# Fitting a minibinder to a helical face of a bdelloid protein

The surface covered by this minibinder was a largely hydrophobic patch formed by neighbouring helices, with arginines and a proline-containing loop along its margins. It belongs to an NAD(P)-binding domain-containing protein from Bdelloidea, of which the sequence below may be one domain.

Target: MTIISDKLPSMKNSKNLSKIYLVTGGAGFVGSHLIDRLLEFDVGVILLDNFNEYYSSKIKRKNVALLQAHHPNSAFVIIEGSINDVQLLNTIFSTYEITHIAHLAALPGVRSTVYHINQYVETNSIGTQLLLEAASSLQRLPQFVFTSTSSVYGQTNNVPFIETDSCAQPISPYAASKRSAELIAHVYHRLYALNITILRLFNVYGPRGRPDMMPFLLMNACIDPSRIVDVYDNGEIQRDWTYIDDVIDAIIAALQRPLGYEIINIGYGTPIKLTKFIDQMQQVSNRQIRTQMKKSHRTEPSITHCDNTKARILLDFVPKTNVSEGVKKTWLWFQQEYGVNK

Starting binder: GVSQETKKDEIYEILYQAAVVFGTVYMMRDVDDPDKTEEEIIEEGVEKALEFLKLLGAEELFSDNLEKEIEERFGVPAKTLFKNAEERRKQ

The predicted pose of the binder on its target:
């Protein structure tokens, strides 16, 4: 819609729906998967996304087209806009009887851009605060789920990572902006008794994943012999890779559970070496990946390792997809998406 | 049942922590800058933490001792940040 008006689209059958979900960042990787799953139920979904993406807005628009094709008769509303637009938020919250909020909108972490500090703060910290303010103004308070990041743990010596960590020493503007948002959410819980569950996601991968992340870089290297993948510290860096379906299970579980204020790690719980992740991709694709050794950036931790005990207890979280299976599913998606021959 | 004074103190502490985390973003920008002293980096961090509280509308709640409360909480995070930067430069 190119003309600003006080009206937003009506939602099909809204009077008959007991649950209406606002999903910020709904056009992105995690958000599009969440909406796919939500629209399998008799619920309403409002997608809010600004369609700005570090790597490509085309990917977001394709994700939305797929959602519409998969769910043509659903109560699904698409709104292009920013969580920083206070008037838009007020209009959304007055138009729809929102019962649940999945706040996934964020400026993502990229290691090469120091000069985005103010943008990280405006989107990840202030944007979250504005959304919390709108949610706290409702007569019937919604269930609020906010995705944070394992990056908030920084350079801790405490492995596995446990939610009782103070996270006082973030190592990037991204991590700091997300940690600040977690603290702001705590204030809103204390002031208004809003139920807020914060999910710290560990290395999420799968179909529709970010093109600048390792799984996608490896898949591109499988099909393009001119692409060489940088391997740091002889591939000894370990990450706790978590398949997208398991992440969506956790988000849905959190959306259904008012827990007061809780911070919960969401991760598979088994870190693997980069060399093993590369081996898995080579095996699944039946292709070779060219690599070259590089010196590590000294700000990255050598290992991320999720303690998922709290998720198991509070969310009945049972991750089902090991790396071998998850890499296979991701490669099959990549082949279909980009027309890659076996 | 948490008393009103205890609840107020908890909210203030959360806000101070958020402000300090925000201020460390600006310190991290400059921690490896050879043209800046540790004192200059800390001073900007404190200034940005105060600016953050103003953006949240929280400054008016703490106006009597706000800068002092922020400065006190910044010391340990700053020392850790500079120690980590020194260790990175050795590796």
């Amino acid at each position: 819609m190119t003309i600003i008006s006080d009206k937003l689209p009506s939602m099909k059958n809204s009077k008959n729906l007991s649950k209406i979900y606002l999903v910020t960042g709904g056009a992105g990787f995690v958000g599009s998967h969440l909406i796919d799953r939500l629209l399998e139920f008799d619920v309403g979904v409002i997608l809010l996304d600004n369609f700005n993406e570090y790597y490509s807005s085309k990917i977001k628009r394709k994700n939305v087209a797929l959602l519409q094709a998969h769910h043509p008769n659903s109560a699904f509303v698409i709104i292009e806009g920013s969580i920083n637009d206070v008037q838009l938020l007020n209009t959304i919250f007055s138009t729809y009887e929102i019962t649940h909020i999945a706040h996934l909108a964020a400026l993502p972490g990229v290691r090469s851009t120091v000069y985005h500090i103010n943008q990280y703060v405006e989107t990840n910290s202030i944007g979250t605060q504005l959304l919390l303010e709108a949610a706290s103004s409702l007569q019937r308070l919604p269930q609020f789920v906010f995705t944070s990041t394992s990056s908030v743990y920084g350079q801790t010596n405490n492995v596995p990572f446990i939610e009782t960590d103070s996270c006082a020493q973030p190592i990037s503007p991204y991590a700091a902006s997300k940690r600040s948002a977690e603290l702001i959410a705590h204030v809103y819980h204390r002031l208004y008794a809003l139920n807020i569950t914060i999910l710290r996601l560990f290395n999420v991968y799968g179909p529709r994943g970010r093109p600048d992340m390792m799984p996608f870089l490896l898949m591109n290297a499988c099909i393009d012999p001119s692409r060489i993948v940088d391997v740091y510290d002889n591939g000894e860096i370990q990450r706790d890779w978590t398949y997208i379906d398991d992440v969506i299970d956790a988000i849905i579980a959190a959306l259904q559970r008012p827990l007061g204020y809780e911070i919960i790690n969401i991760g598979y719980g088994t870190p693997i070496k980069l060399t093993k992740f590369i081996d898995q991709m080579q095996q699944v694709s039946n292709r070779q990946i060219r690599t070259q050794m590089k010196k590590s950036h000294r700000t990255e931790p050598s290992i991320t390792h999720c303690d998922n005990t709290k998720a198991r207890i509070l969310l009945d979280f049972v991750p089902k997809t090991n790396v071998s299976e998850g890499v296979k599913k991701t490669w099959l998606w990549f082949q279909q998406e980009y027309g890659v021959n076996k | 049942g948490v008393s009103q004074e205890t609840k107020k103190d908890e909210i203030y502490e959360i806000l101070y922590q958020a402000a300090v985390v925000f201020g460390t973003v600006y310190m991290m920008r400059d921690v490896d800058d050879p043209d800046k002293t540790e004192e200059e980096i800390i001073e900007e961090g404190v200034e940005k933490a105060l600016e953050f509280l103003k953006l949240l509308g929280a400054e008016e709640l703490f106006s009597d001792n706000l800068e002092k409360e922020i400065e006190e909480r910044f010391g340990v995070p700053a020392k850790t940040l500079f120690k980590n930067a020194e260790e990175r430069r050795k590796q």

Nothing here was measured: the structures were predicted, and each substitution's effect was deduced from a computed assessment of the interface.

The binder laid its first helix across the patch, with support from its second and third. Below, residues numbered up to 91 are the binder's, and all higher numbers are the target's.

## 1. Val20→Ile and Val21→Glu

With Val20→Ile and Val21→Glu, the variant ranked far worse than the starting design. In the first helix, Val21 had rested against the target's Ala176 and Arg179, while Val20 had no consistent partner. The variant could not be placed reliably, leaving the cause unclear.

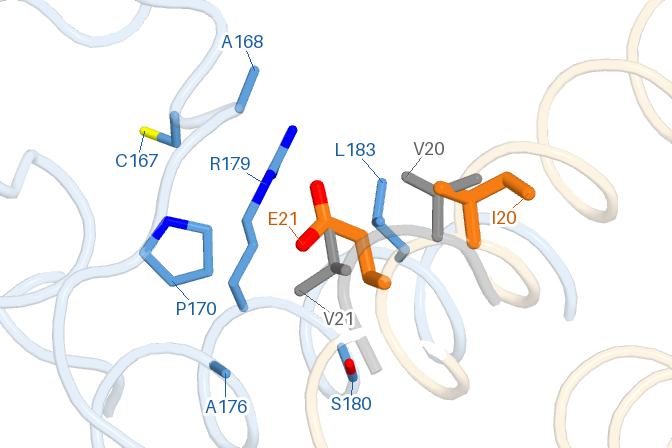
Val21→Glu and Val20→Ile near target Ala176 and Arg179, with old side chains gray, new ones orange and target residues blue. Dashes in these pictures mark polar contacts in a single prediction; some don't hold up in repeat predictions, and the text doesn't count them.

## 2. Phe22→Lys and Pro77→Leu

Phe22→Lys with Pro77→Leu was predicted to diminish binding sharply. Phe22, in the first helix, had covered the target's Val121, whereas Pro77, in the third, only grazed Gln169. No dependable pose emerged, possibly because lysine brought a charge onto a nonpolar surface.

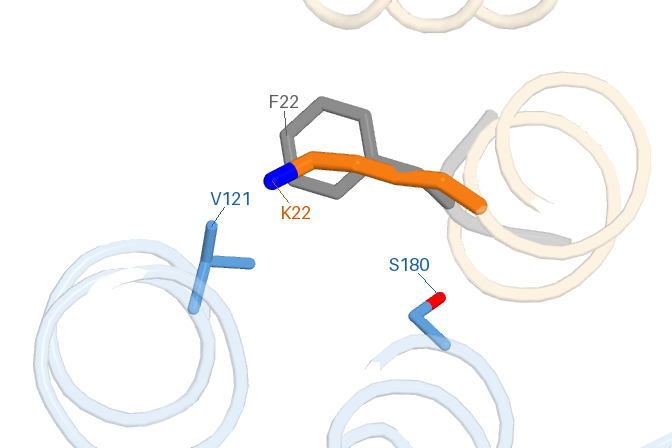
Phe22→Lys beside target Val121 and Ser180, overlaid on the earlier design's pose.

## 3. Leu15→Arg and Gln17→Asn

The modelled interface deteriorated severely with Leu15→Arg and Gln17→Asn. Along the first helix, Leu15 had met the target's Val187 and Gln17 had brushed Leu183. The binder's position became uncertain, and a charged arginine may have been a poor partner for valine.

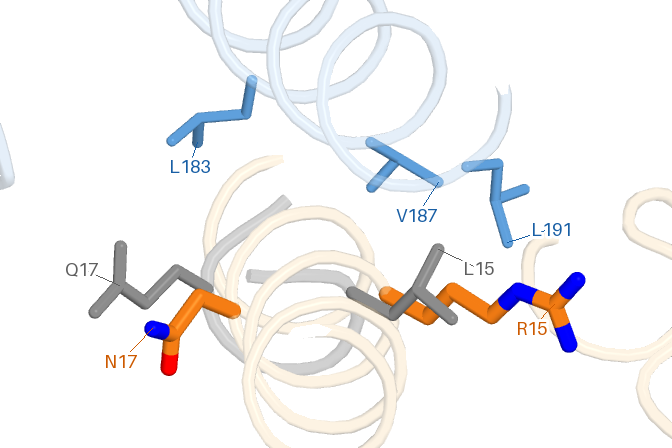
Leu15→Arg and Gln17→Asn near target Leu183, Val187 and Leu191, superimposed on the earlier pose.

## 4. Lys7→Leu, Val21→Glu and Val25→Ile

Together, Lys7→Leu, Val21→Glu and Val25→Ile were expected to hurt greatly. Early in the first helix, Lys7 had hydrogen-bonded to the backbone of the target's Arg190; further along, Val25 had nestled among Ile117, Pro173 and Ala176. Without a trustworthy pose, no single substitution could be blamed.

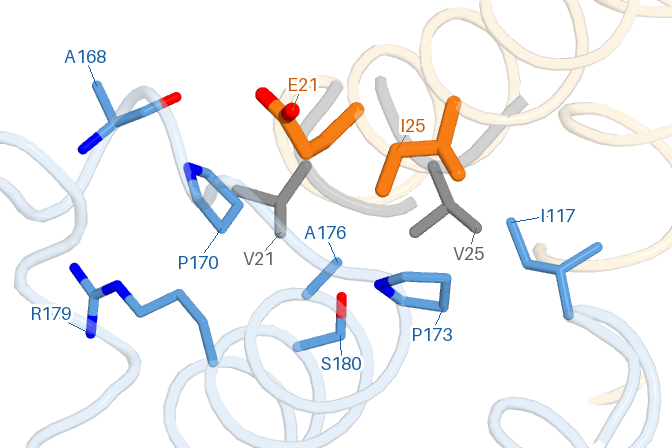
Val25→Ile and Val21→Glu with target Ile117, Pro173, Ala176 and Arg179.

## 5. Ile14→Gly, Ala18→His and Pro77→Tyr

The variant carrying Ile14→Gly, Ala18→His and Pro77→Tyr ranked much worse. Ile14 had spanned the target's Leu183, His186 and Val187, Ala18 had sat against Leu183, and Pro77 had scarcely reached Gln169. The new contacts were unresolved. Glycine probably sacrificed packing and helix stability, and histidine may have crowded a space suited to alanine.

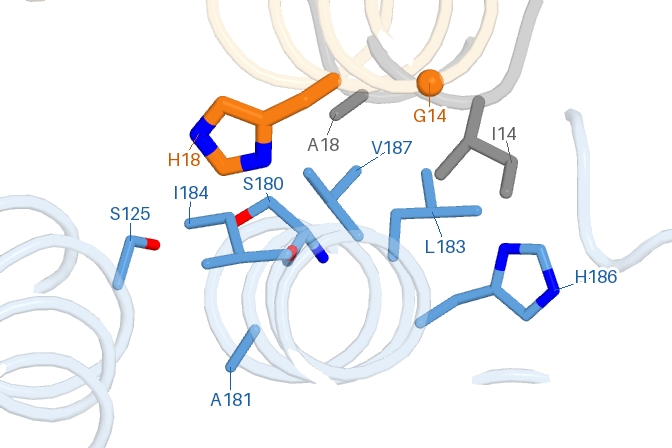
Ala18→His and Ile14→Gly facing target Ser180, Leu183, His186 and Val187.

## 6. Glu10→Leu and Val21→Met

Glu10→Leu and Val21→Met were predicted to diminish binding greatly. Glu10 had formed a salt bridge with the target's Arg190, which leucine cannot make, and methionine lengthened the side chain facing Ala176 and Arg179. Either could account for the lack of a convincing pose.

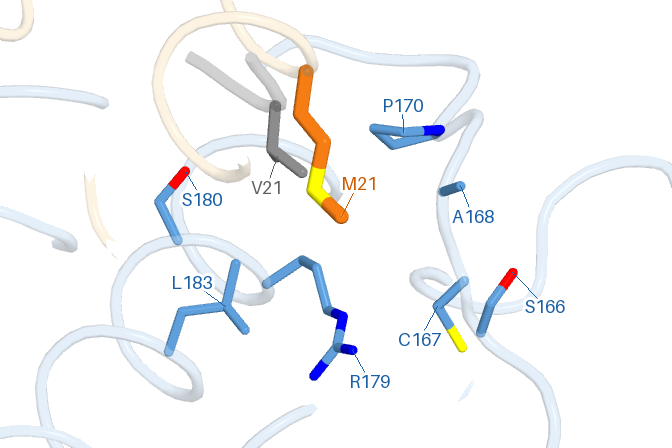
Val21→Met near target Pro170, Arg179 and Ser180.

## 7. Lys7→Leu and Phe22→Leu

With Lys7→Leu and Phe22→Leu, the modelled interface improved greatly, making this variant the running best. Leu7 gave up lysine's hydrogen bond but still lay against the target's Arg190. Leu22 kept the contact with Val121 and added Ser180, while the binder's Phe52 gained Ile126. Leucine may have fitted between the target's helices more easily than an aromatic ring, although the two substitutions' contributions were not separated.

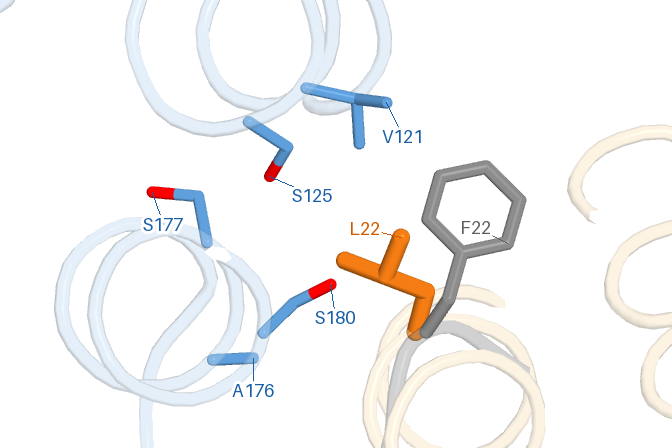
Phe22→Leu among target Val121, Ser125, Ala176 and Ser180.

## 8. Val25→Ile and Leu66→Pro

Adding Val25→Ile and Leu66→Pro was expected to help, and both were carried forward. Ile25 retained valine's contacts with the target's Ile117, Pro173 and Ala176 and also reached Ser172, suggesting that its extra carbon filled spare room. Position 66, in the third helix, had no regular target contact before or after, though proline could have acted through the binder's shape.

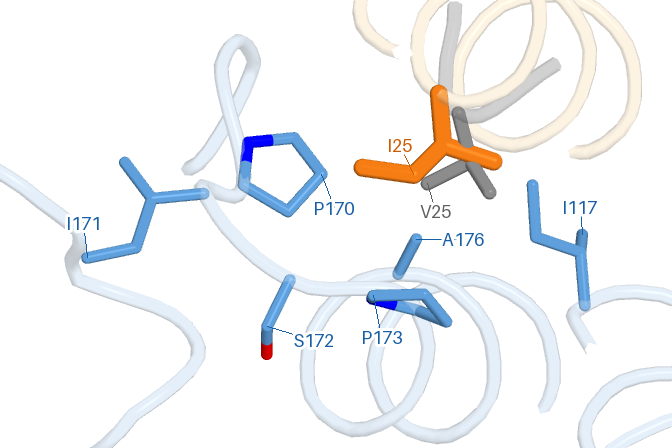
Val25→Ile with target Ile117, Ser172, Pro173 and Ala176.

## 9. Val21→Glu and Ile70→Leu

Val21→Glu with Ile70→Leu ranked worse than the running best. Val21 had touched the target's Pro170, Ala176 and Arg179; glutamate met Arg179 and Ser180. Position 70, in the third helix, stayed off the interface. The binder's Ile25 and Met28 gained contacts while Glu10, Ile11 and Leu22 lost some packing, perhaps reflecting a shift of the first helix.

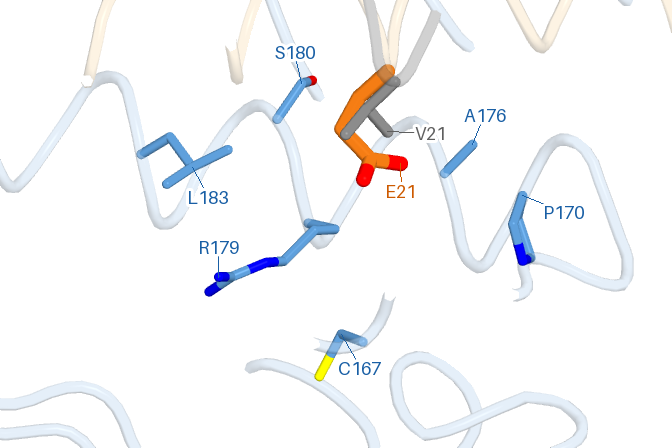
Val21→Glu beside target Pro170, Ala176, Arg179 and Ser180.

## 10. Leu15→Tyr, Ala18→Met and Leu56→His

Under Leu15→Tyr, Ala18→Met and Leu56→His, the modelled interface deteriorated badly. Leu15 and Ala18 had contacted the target's Val187 and Leu183, respectively, and Leu56, in the second helix, had leaned on Gln129 and Ile184. No credible arrangement was found, possibly because larger or more polar side chains disrupted this close packing.

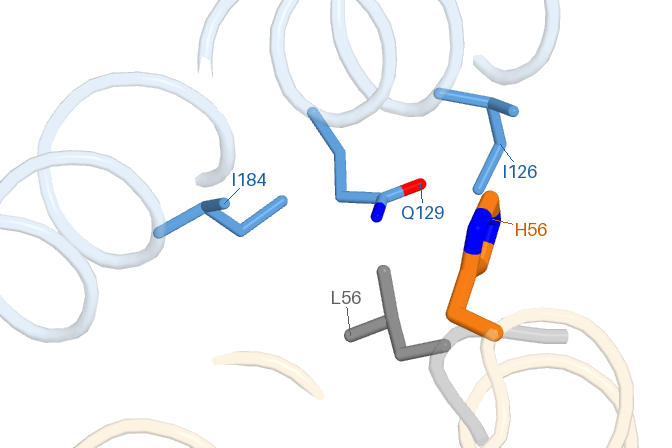
Leu56→His near target Ile126, Gln129 and Ile184, placed in the earlier design's pose.

## 11. Val20→Ile and Val21→Glu

Repeated on the updated running best, Val20→Ile and Val21→Glu again ranked far worse. Val20 had still lacked a steady partner, and Val21 had adjoined the target's Pro170, Ala176 and Arg179. The intervening substitutions did not rescue this pair, and its uncertain pose offered no explanation.

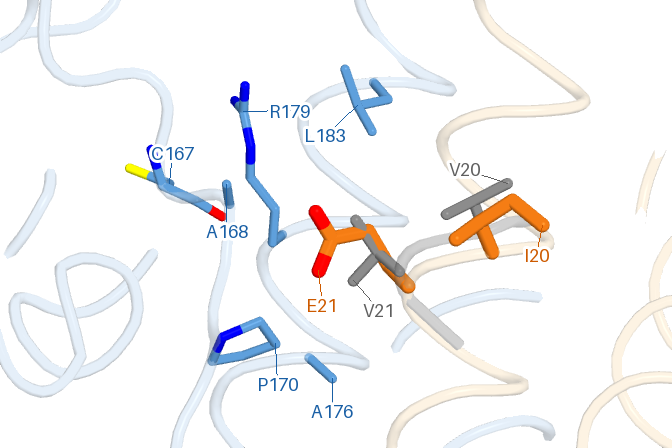
Val21→Glu and Val20→Ile with target Pro170, Ala176 and Arg179.

## 12. Val21→Glu and Pro34→Glu

Combining Val21→Glu with Pro34→Glu was expected to hurt severely. Pro34 had occupied a binder loop without lasting target contact, so its replacement may have acted indirectly. The variant's placement was too doubtful to show what replaced valine's contacts around the target's Ala176.

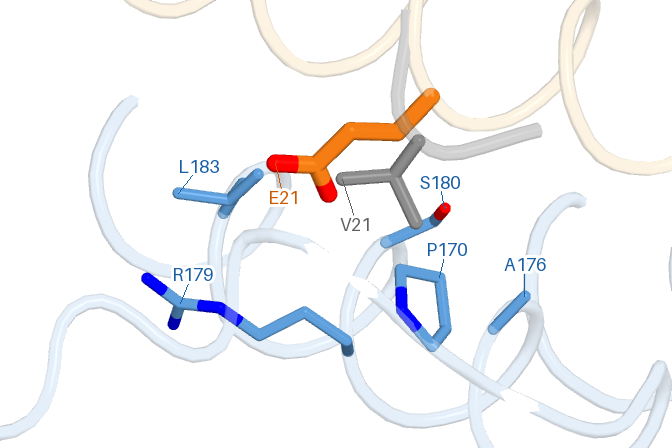
Val21→Glu near target Ala176, Arg179 and Leu183.

## 13. Thr6→Ser, Val21→Glu and Pro34→Glu

Thr6→Ser, Val21→Glu and Pro34→Glu were predicted to diminish binding steeply. Of valine's target partners, Glu21 kept only Arg179, while positions 6 and 34 remained without any. The binder's Leu22 lost Ala176, Ile25 lost Ser172 and Phe52 lost Ser125, but these losses alone did not establish the cause.

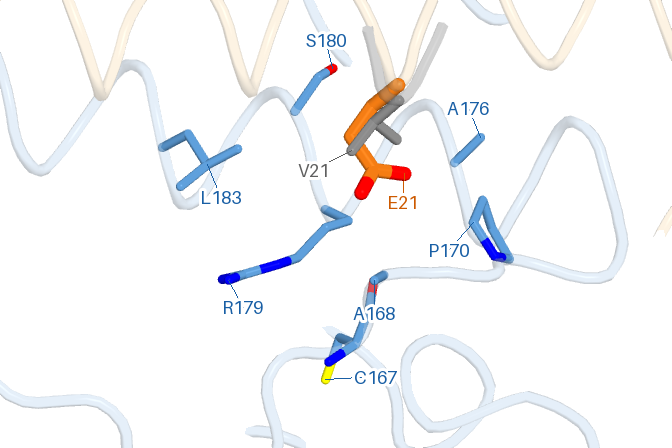
Val21→Glu alongside target Pro170, Arg179 and Ser180.

## 14. Glu10→Ala and Met28→Ser

The variant with Glu10→Ala and Met28→Ser ranked far worse. Glu10 had paired with the target's Arg190, and Met28, toward the other end of the first helix, had touched Ile171. Shortening both side chains plausibly removed an anchor at each end, and the binder found no reliable position.

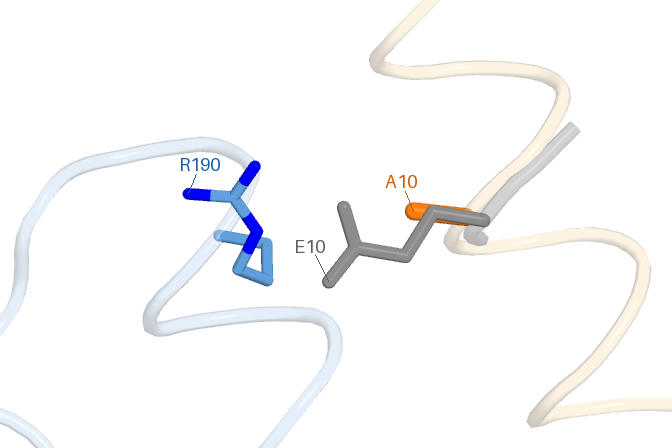
Glu10→Ala opposite target Arg190, overlaid on the earlier pose.

## 15. Val2→Ser, Tyr16→Lys and Val21→Glu

Val2→Ser, Tyr16→Lys and Val21→Glu were together predicted to boost binding, and the variant became the running best. Near the binder's amino terminus, Ser2 dropped valine's faint contact with the target's Arg190. Neither residue at position 16 engaged the target steadily. Glu21 exchanged Pro170 and Ala176 for Ser180 and stayed against Arg179, a complementary charge, though no salt bridge appeared.

Elsewhere, the backbone of Ala18 gained a hydrogen bond to Ser180, Ile25 reached Ser177 and Met28 reached Pro170. Leu22, Ile25 and Phe52 lost the same contacts as in variant 13, so the gains may have compensated. Since every earlier variant with Glu21 had fared worse, the accompanying substitutions probably mattered, in a way their own contacts did not explain.

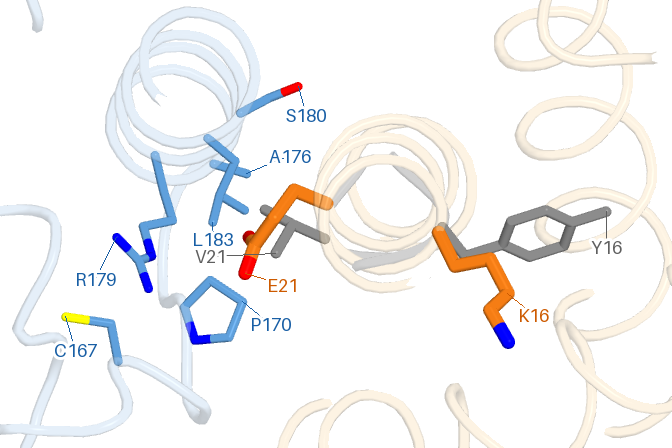
Val21→Glu and Tyr16→Lys with target Pro170, Ala176, Arg179 and Ser180.

## 16. Leu22→Lys and Ile25→Leu

The modelled interface deteriorated sharply with Leu22→Lys and Ile25→Leu. Leu22 had fitted against the target's Val121, Ser125 and Ser180, and Ile25 among Ile117, Val121, Pro173, Ala176 and Ser177. As in variant 2, lysine at position 22 came with an unreliable pose, consistent with a cost for burying charge. Leucine's different branching at position 25 may also have contributed.

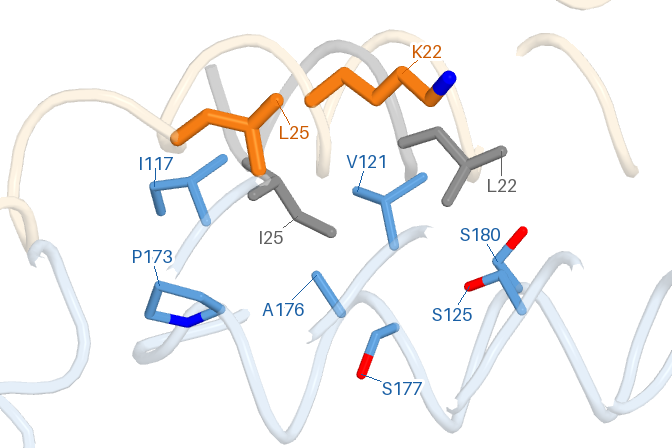
Ile25→Leu and Leu22→Lys near target Ile117, Val121, Pro173 and Ser180, superimposed on the earlier pose.

## What this target wants from a binder

The best design overall was variant 15, which ranked far better than the start and had a confidently predicted interface. It carried Val2→Ser, Lys7→Leu, Tyr16→Lys, Val21→Glu, Phe22→Leu, Val25→Ile and Leu66→Pro.

Final binder: GSSQETLKDEIYEILKQAAVELGTIYMMRDVDDPDKTEEEIIEEGVEKALEFLKLLGAEELFSDNPEKEIEERFGVPAKTLFKNAEERRKQ

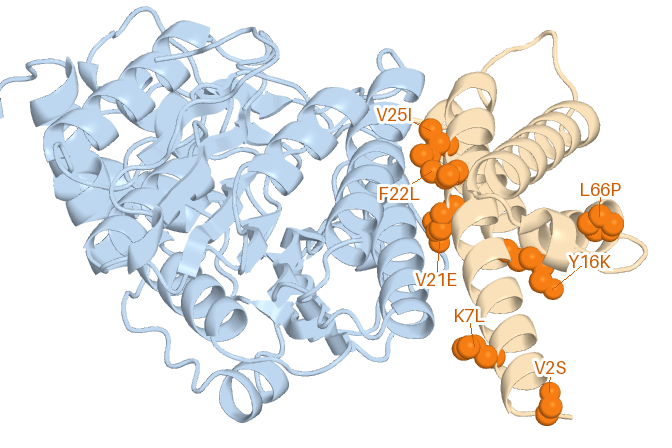
The final complex, with the target pale blue, the binder pale orange and side chains that differ from the start as orange spheres.

The predictions favored an aliphatic stripe along the binder's first helix. Ile11, Ile14, Leu15 and a small Ala18 covered the target's Leu183, Val187 and Leu191, while Leu22 and Ile25 filled the region around Val121. Polar contacts flanked the stripe: Glu10 formed a salt bridge with Arg190, which Leu7 also touched, and Tyr26 hydrogen-bonded to Asn118. Met28 lay against the target's loop around Ile171, and Phe52, Leu55 and Leu56 added hydrophobic support from the second helix. Position 21 accommodated valine, or glutamate in just one of the combinations tried.

The predictions disfavored variants that placed positive charge at binder positions 15 or 22, enlarged Ala18, stripped back Ile14 or Met28, or removed Glu10's charge. Because substitutions always came in groups, each of these preferences remained an inference.